# Stepwise replacements in a nanobody against a plasmid stabilization system protein

The target was a plasmid stabilization system protein from Bacillota.

Target sequence: MYQVKPKNINRFKHDFERLEKREREKVWQALKTLTEIPVPPNAICLEKNYYRLKIDNIRILYQILDEKIILIGAIVKRNENTYKNWKKYFK

Starting nanobody (VHH), numbered sequentially rather than by an antibody scheme: QVQLVESGGGLVQAGGSLRLSCAASGSISDLLSMGWYRQAPGKQRELVAAILIGDLTKYGDFVKGRFTISRGNAKNTVYLQMNSLSVEDTAVYYCAAPSLGNLFGPVDYWGQGTQVTVSS

Predicted structure:
Amino acid sequence: MYQVKPKNINRFKHDFERLEKREREKVWQALKTLTEIPVPPNAICLEKNYYRLKIDNIRILYQILDEKIILIGAIVKRNENTYKNWKKYFK
Amino acid sequence: QVQLVESGGGLVQAGGSLRLSCAASGSISDLLSMGWYRQAPGKQRELVAAILIGDLTKYGDFVKGRFTISRGNAKNTVYLQMNSLSVEDTAVYYCAAPSLGNLFGPVDYWGQGTQVTVSS
Repeated sequence: MYQVKPKNINRFKHDFERLEKREREKVWQALKTLTEIPVPPNAICLEKNYYRLKIDNIRILYQILDEKIILIGAIVKRNENTYKNWKKYFK
Repeated sequence: QVQLVESGGGLVQAGGSLRLSCAASGSISDLLSMGWYRQAPGKQRELVAAILIGDLTKYGDFVKGRFTISRGNAKNTVYLQMNSLSVEDTAVYYCAAPSLGNLFGPVDYWGQGTQVTVSS
């Protein structure tokens, strides 16, 4: 079972708490699924060990590390910059 | 490190209510969720309720709407309001949290527990 941890706790709280309640419930369930299925069908590989999970108009950017750790980089809405700028969320 | 201290347990008659409190101290800014577990004699420890960031809540199936978990104004305190108690709710109730920085995973921090006894 994978541990799911925010890369930056304050960013995660900010990203998560700005979502509508229905959206927060969907995102939470998707994050829970990552503990058992680190690359589910609605995930796209951006680069080795870096993924983007799609939930409606929400994108979760995450990294899989050794020792079964998943780092959440950001929770963002669909936009044209998500693909080009995703690395900044892991620095 | 996180320390969890429960209070509010005691003896209550069936049909009654009781409110448990859990105060967290230490490095609590990284504490992403808190919850309550209970253990009756001879049984396994089971989830009663959890409160997550964004104030999402989860309950064990046996709760059936009778219990409510909430945060205090200071956010370092979590409450469990227990209504319509029955003898089957008699147990030690533990405040619990996962390792700091984890959204999910096994409980890493346990309180010492507070006894709830429901008499018929």

Nothing here was measured experimentally: all structures and effects on binding were computational predictions.

## Step 1: p.Ser29Asp

The replacement p.Ser29Asp, in the binder's CDR1 loop, left predicted binding about the same. Ser29 had formed a backbone hydrogen bond with target Lys13, whereas Asp29 made no lasting contact. Binder Leu32 gained contact with target Ile9, which may have offset the loss. The starting design remained the parent, the best design so far and the basis for the next step.

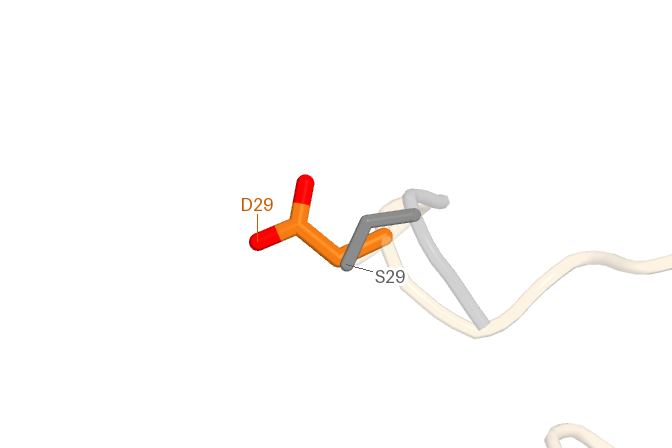
Close-up of p.Ser29Asp, with the old side chain gray and the new one orange; target residues, blue in close-ups, were too distant to be drawn. In every panel, a dashed line is a polar contact in that particular model; only those that persist from model to model count as bonds in the text.

## Step 2: p.Leu56Glu

In CDR2, p.Leu56Glu was computed to be roughly neutral and was not kept. Leu56 had rested against target Phe16, Arg24, Glu25 and Trp28. Glutamate retained only Glu25, placing two negative charges together, and binder Leu32 lost target Pro6. These changes looked costly, so the contacts did not explain the tolerance.

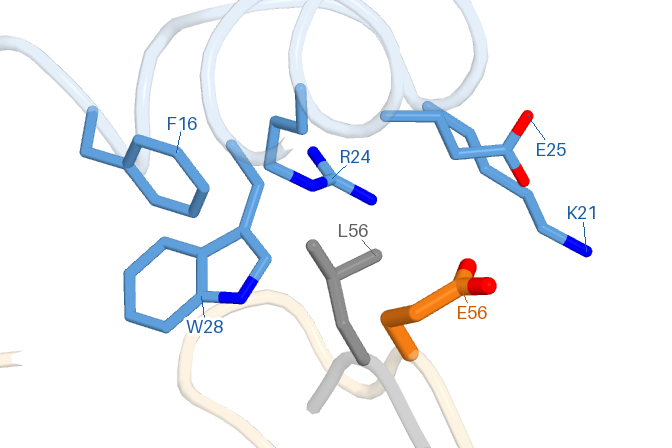
The replacement p.Leu56Glu beside target Phe16, Arg24, Glu25 and Trp28.

## Step 3: p.Leu52Ala

With p.Leu52Ala in CDR2, the nanobody was predicted to bind better and became the parent. Both leucine and alanine lay against Trp28, on a target helix. The smaller side chain may have eased crowding around that large ring, although the contacts gave no clear reason for the gain.

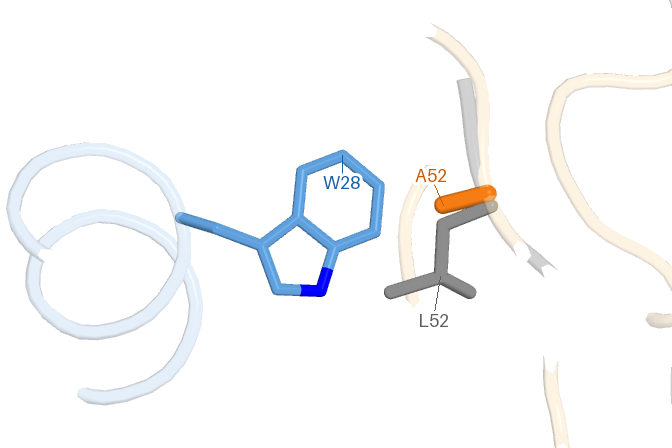
The replacement p.Leu52Ala next to target Trp28.

## Step 4: p.Leu56Arg and p.Asn102Tyr

Combining p.Leu56Arg in CDR2 with p.Asn102Tyr in CDR3 was computed to be unfavorable, and the parent was retained. In the parent, Leu56 covered the target patch around Phe16 and Trp28, while Asn102 met target Lys5. The variant could not be placed reliably on the target, so its contacts were unknown, and neither replacement could be blamed alone.

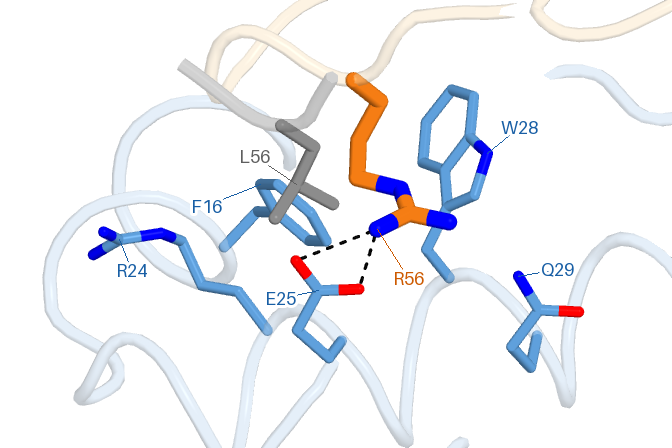
The site of p.Leu56Arg, with target Phe16, Arg24, Glu25, Trp28 and Gln29.

## Step 5: p.Asp30Arg and p.Gly101Asp

The pair p.Asp30Arg in CDR1 and p.Gly101Asp in CDR3 was computed to be favorable, and both were carried forward. Asp30 had leaned on target Ile9, while Arg30 only grazed Ile9 and Lys13. Asp101, like the glycine before it, skimmed target Val4, Lys5, Pro6 and Ile9.

The new packing appeared nearby, between binder Leu32 and target Ile9 and between binder Leu103 and target Lys5. The benefit may therefore have come from the loops settling differently, with neither replacement tested alone.

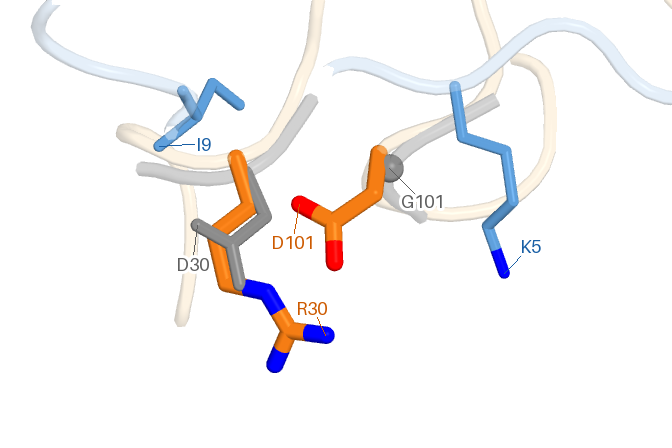
The replacements p.Gly101Asp and p.Asp30Arg near target Lys5 and Ile9.

## Step 6: p.Ile53Leu, p.Lys58Arg and p.Asp101Asn

A variant carrying p.Ile53Leu and p.Lys58Arg in CDR2 and p.Asp101Asn in CDR3 was predicted to bind worse and was dropped. Leu53 kept isoleucine's contacts with target Phe12 and Phe16 and added Lys13. Arg58, like lysine, sat near the positive charge of target Lys32, and binder position 101 stayed peripheral.

Elsewhere, binder Gly54 lost its backbone hydrogen bond to target Arg24, and binder Leu103 came away from target Lys5 and Pro6. Even conservative replacements could apparently disturb their neighbors.

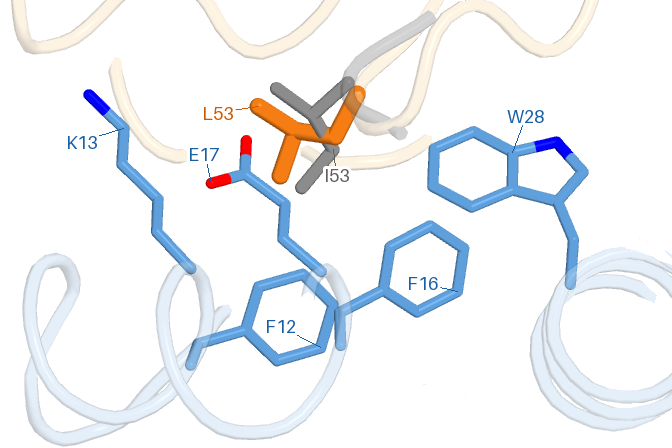
The replacement p.Ile53Leu among target Phe12, Lys13, Phe16 and Trp28.

## Step 7: p.Asn102Ser and p.Phe104Ser

After p.Asn102Ser and p.Phe104Ser in CDR3, the nanobody was predicted to bind far worse, so the parent stood. Phe104 had nestled among target Val4, Trp28, Leu31, Lys32 and Thr35. Ser104 gave up that packing, although both serines hydrogen-bonded to the backbone of target Val4 and Ser102 still met Lys5.

The binder shifted, its Ser99 and Pro106 reaching target Gln3 and Met1, while its Ser29, Ile53 and Gly54 lost their respective links to target Lys13, Phe16 and Arg24. New hydrogen bonds probably could not repay the loss of a well-packed aromatic ring, though that loss was not isolated.

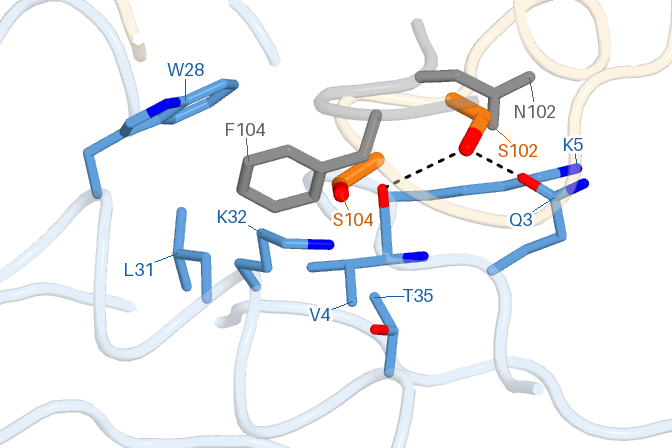
The replacements p.Phe104Ser and p.Asn102Ser, with target Val4, Lys5, Trp28, Leu31, Lys32 and Thr35.

## Step 8: p.Ser29Asn, p.Gly54Tyr and p.Leu56Lys

Together, p.Ser29Asn in CDR1 and p.Gly54Tyr and p.Leu56Lys in CDR2 were computed to be unfavorable, and none was kept. The backbone hydrogen bonds from binder Ser29 to target Lys13 and from binder Gly54 to target Arg24 disappeared. Tyr54 lay against target Phe16, Arg24 and Trp28, formerly partners of Leu56, while Lys56 merely brushed target Glu25.

Binder Leu32 and Ala52 also lost packing. New contacts from binder Leu100 to target Ile9 and binder Asn102 to target Gln3 seemingly did not compensate.

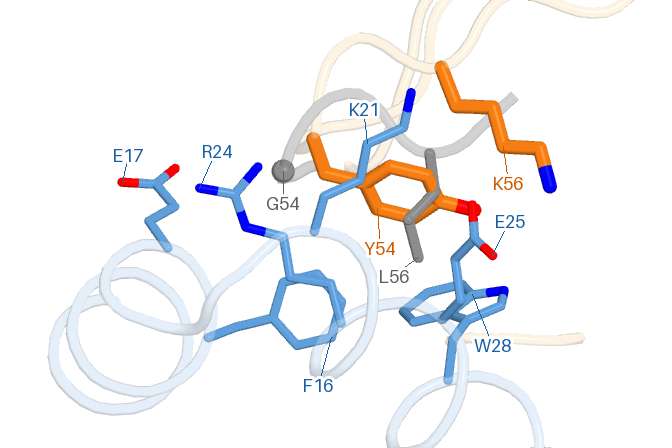
The replacements p.Gly54Tyr and p.Leu56Lys beside target Phe16, Arg24, Glu25 and Trp28.

## Step 9: p.Ser29Tyr and p.Ile53Trp

Worse binding was predicted for p.Ser29Tyr in CDR1 with p.Ile53Trp in CDR2, leaving the parent unchanged. Tyr29 preserved the backbone hydrogen bond to target Lys13 and added contact with Ile9. Trp53 met target Lys13 and Glu17 instead of isoleucine's partners, Phe12 and Phe16, and binder Leu103 lost its packing with target Val4 and Leu31. Tryptophan may have been too bulky for the aromatic patch, but its effect could not be separated from the tyrosine's.

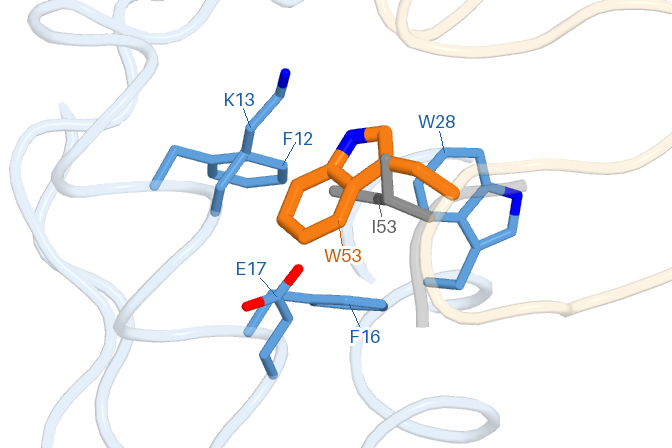
The replacement p.Ile53Trp with target Phe12, Lys13, Phe16 and Glu17.

## Step 10: p.Ala52Leu, p.Lys58Arg and p.Asn102Phe

The combination of p.Ala52Leu and p.Lys58Arg in CDR2 with p.Asn102Phe in CDR3 was predicted to bind better and became the parent. The restored Leu52 stayed against target Trp28. Where Lys58 had sat near target Lys32, Arg58 formed a salt bridge with target Glu25. Phe102 extended asparagine's contact with target Lys5 to Gln3.

Binder Ile53 gained target Trp28, binder Leu32 traded target Pro6 for Lys13, and binder Leu103 lost target Lys5 and Leu31. Exchanging repulsion for attraction plausibly helped, but Arg58 was not tested alone and had made no such bridge in step 6.

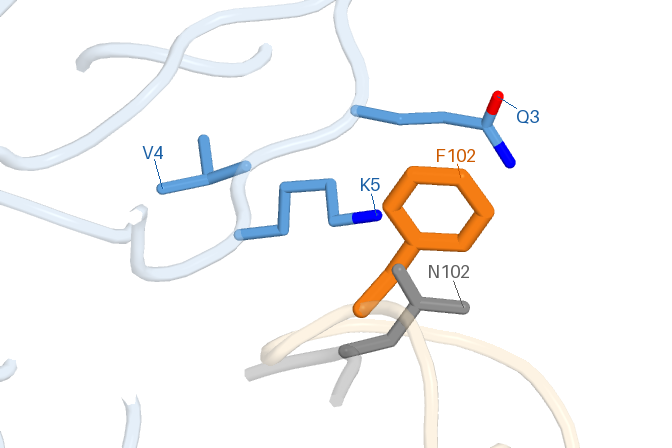
The replacement p.Asn102Phe alongside target Gln3, Val4 and Lys5.

## Step 11: p.Ser29Gln, p.Arg30Asn and p.Leu56Asn

Introducing p.Ser29Gln and p.Arg30Asn in CDR1 with p.Leu56Asn in CDR2 was computed to be strongly unfavorable, and the variant was discarded. In the parent, Ser29 hydrogen-bonded to target Lys13, Arg30 lightly touched target Ile9, and Leu56 covered the patch around target Phe16 and Trp28. No trustworthy arrangement emerged for the new complex, so the cause remained unresolved.

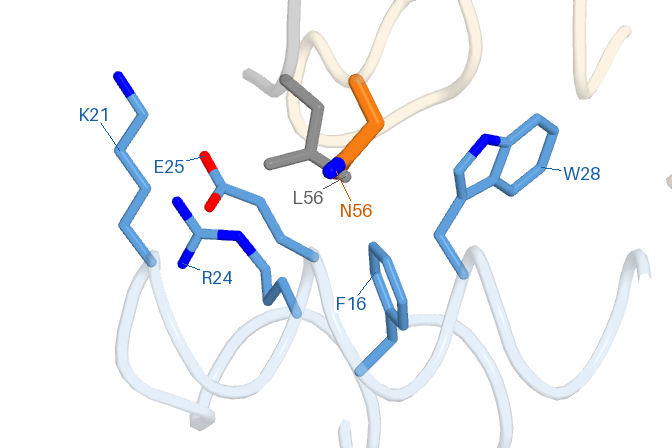
The site of p.Leu56Asn, with target Phe16, Arg24, Glu25 and Trp28.

## Step 12: p.Phe102Asn

The CDR3 reversion p.Phe102Asn made little difference to predicted binding, and the parent kept Phe102. Asparagine held on to target Gln3 but not Lys5, and binder Leu103 lost target Trp28. This suggested that the ring at position 102 was not the main source of the gain in step 10.

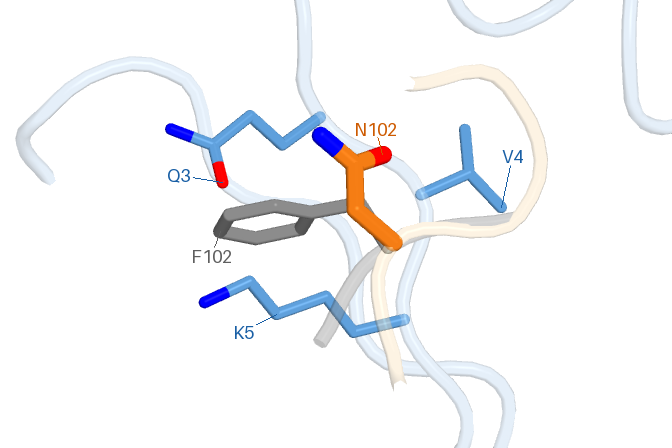
The replacement p.Phe102Asn beside target Gln3, Val4 and Lys5.

## Step 13: p.Asp101Asn

On its own, p.Asp101Asn in CDR3 was computed to be unfavorable, so Asp101 stayed. Both side chains only skirted target Lys5 and Pro6. Binder Leu103 lost target Trp28, but that had carried no clear cost in step 12. Because asparagine is similar in size but uncharged, aspartate may have contributed a longer-range attraction to target Lys5 or helped shape the loop.

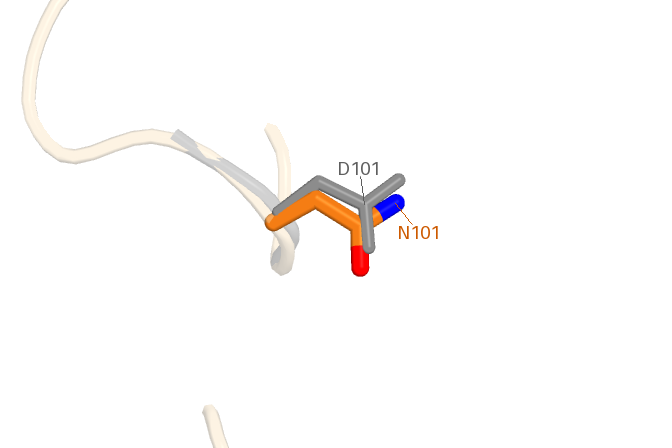
The replacement p.Asp101Asn, with no target residue near enough to be drawn.

## Step 14: p.Pro98Lys

Better binding was predicted for p.Pro98Lys in CDR3, which entered the parent. Neither proline nor lysine made persistent contact with the target. However, binder Leu100 gained target Ile9 and Phe12, binder Leu32 moved from target Ile9 and Lys13 to Trp28, and binder Ile53 lost target Lys13. Removing proline's backbone constraint may have let the loop fit the hydrophobic surface more closely.

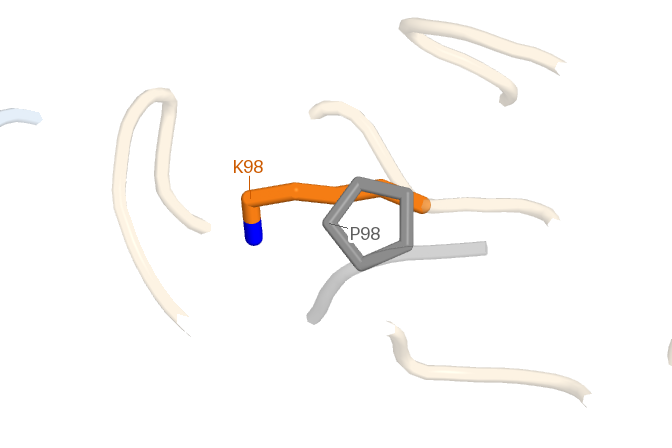
The replacement p.Pro98Lys, with no target residue within drawing distance.

## Step 15: p.Phe102Asn and p.Phe104Arg

With p.Phe102Asn and p.Phe104Arg in CDR3, the design was predicted to bind far worse and was set aside. Its position on the target was too uncertain to assign contacts. Since p.Phe102Asn had been neutral in step 12, arginine was the likelier cause. Its charged group would be poorly suited to the site that Phe104 had filled among target Val4, Trp28 and Leu31.

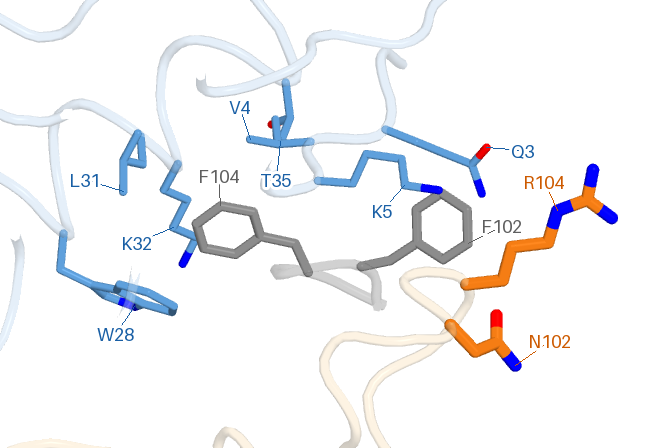
The variant with p.Phe104Arg and p.Phe102Asn laid onto the parent's pose, near target Gln3, Val4, Lys5, Trp28, Leu31 and Lys32.

## Step 16: p.Phe102Asn

Made alone in the Lys98 parent, p.Phe102Asn was computed to be about neutral and was not adopted. Asn102 again kept target Gln3 and lost Lys5. Binder Leu103 lost target Trp28, while binder Asp101 gained a backbone hydrogen bond to target Lys5. This result pointed more firmly to p.Phe104Arg as the source of the large loss in step 15.

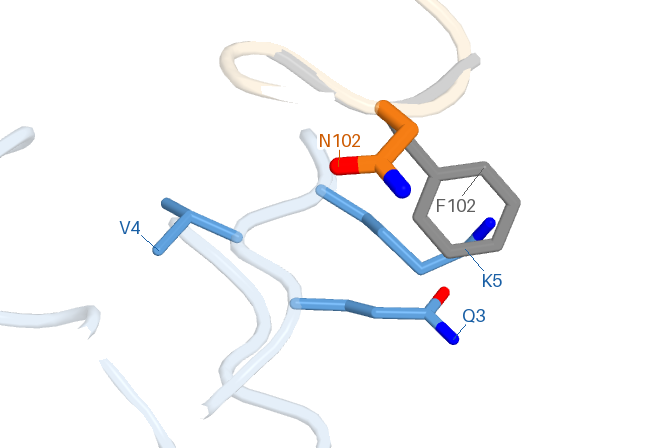
The replacement p.Phe102Asn with target Gln3, Val4 and Lys5.

## Step 17: p.Arg58Glu, p.Leu100Ile and p.Leu103Ile

The set of p.Arg58Glu in CDR2 with p.Leu100Ile and p.Leu103Ile in CDR3 was computed to be unfavorable, and the parent remained. Glu58 exchanged the salt bridge with target Glu25 for one with Lys32 and a hydrogen bond to Trp28. Ile100 still met target Ile9, Phe12 and Lys13. Ile103 retained the backbone pairing with target Val4 and the packing against Val4, Pro6, Phe12 and Trp28, while binder Ile53 gained target Lys13.

These contacts did not account for the decline. Isoleucine branches closer to the backbone than leucine and may have strained the loop, but no replacement was isolated.

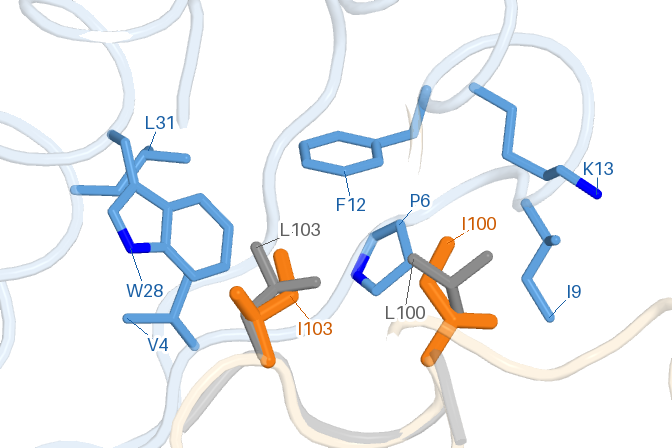
The replacements p.Leu103Ile and p.Leu100Ile among target Val4, Pro6, Ile9, Phe12, Lys13 and Trp28.

## The final design

The best design was the parent established in step 14, which was predicted to bind far better than the start and had a confidently modelled interface. It carried p.Asp30Arg, p.Lys58Arg, p.Pro98Lys, p.Gly101Asp and p.Asn102Phe, with position 52 back at leucine.

Final sequence: QVQLVESGGGLVQAGGSLRLSCAASGSISRLLSMGWYRQAPGKQRELVAAILIGDLTRYGDFVKGRFTISRGNAKNTVYLQMNSLSVEDTAVYYCAAKSLDFLFGPVDYWGQGTQVTVSS

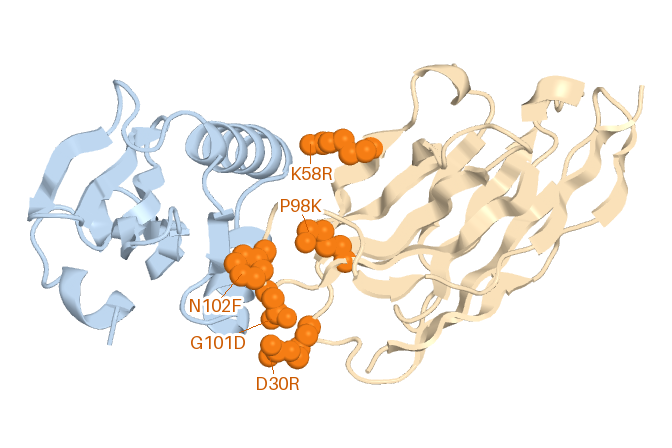
The whole final complex, with the target pale blue, the binder pale orange and the side chains that differed from the start as orange spheres.

## What this target wanted from a binder

The predictions favored hydrophobic coverage of the target surface formed by the Val4 strand and the helices bearing Phe12, Phe16 and Trp28. In the binder's CDR3, this meant an aromatic Phe104 and aliphatic Leu100 and Leu103, with the Leu103 backbone paired to target Val4. Binder Leu32, Leu52, Ile53 and Leu56 completed the cover, although alanine was favorable at 52 in the starting design and glutamate was tolerated at 56.

Around that core, the favored binder kept small residues at Ser29 and Gly54, with backbone hydrogen bonds to target Lys13 and Arg24, and used Arg58 to reach target Glu25. Aspartate was preferred to asparagine at binder position 101, and lysine to proline at 98, despite little direct contact. Position 102 accepted phenylalanine or asparagine.

The predictions argued most strongly against a charged or small polar residue in place of binder Phe104. With less certainty, because the replacements came in groups, they also discouraged bulky aromatics at binder positions 53 and 54, and arginine, lysine or asparagine at 56.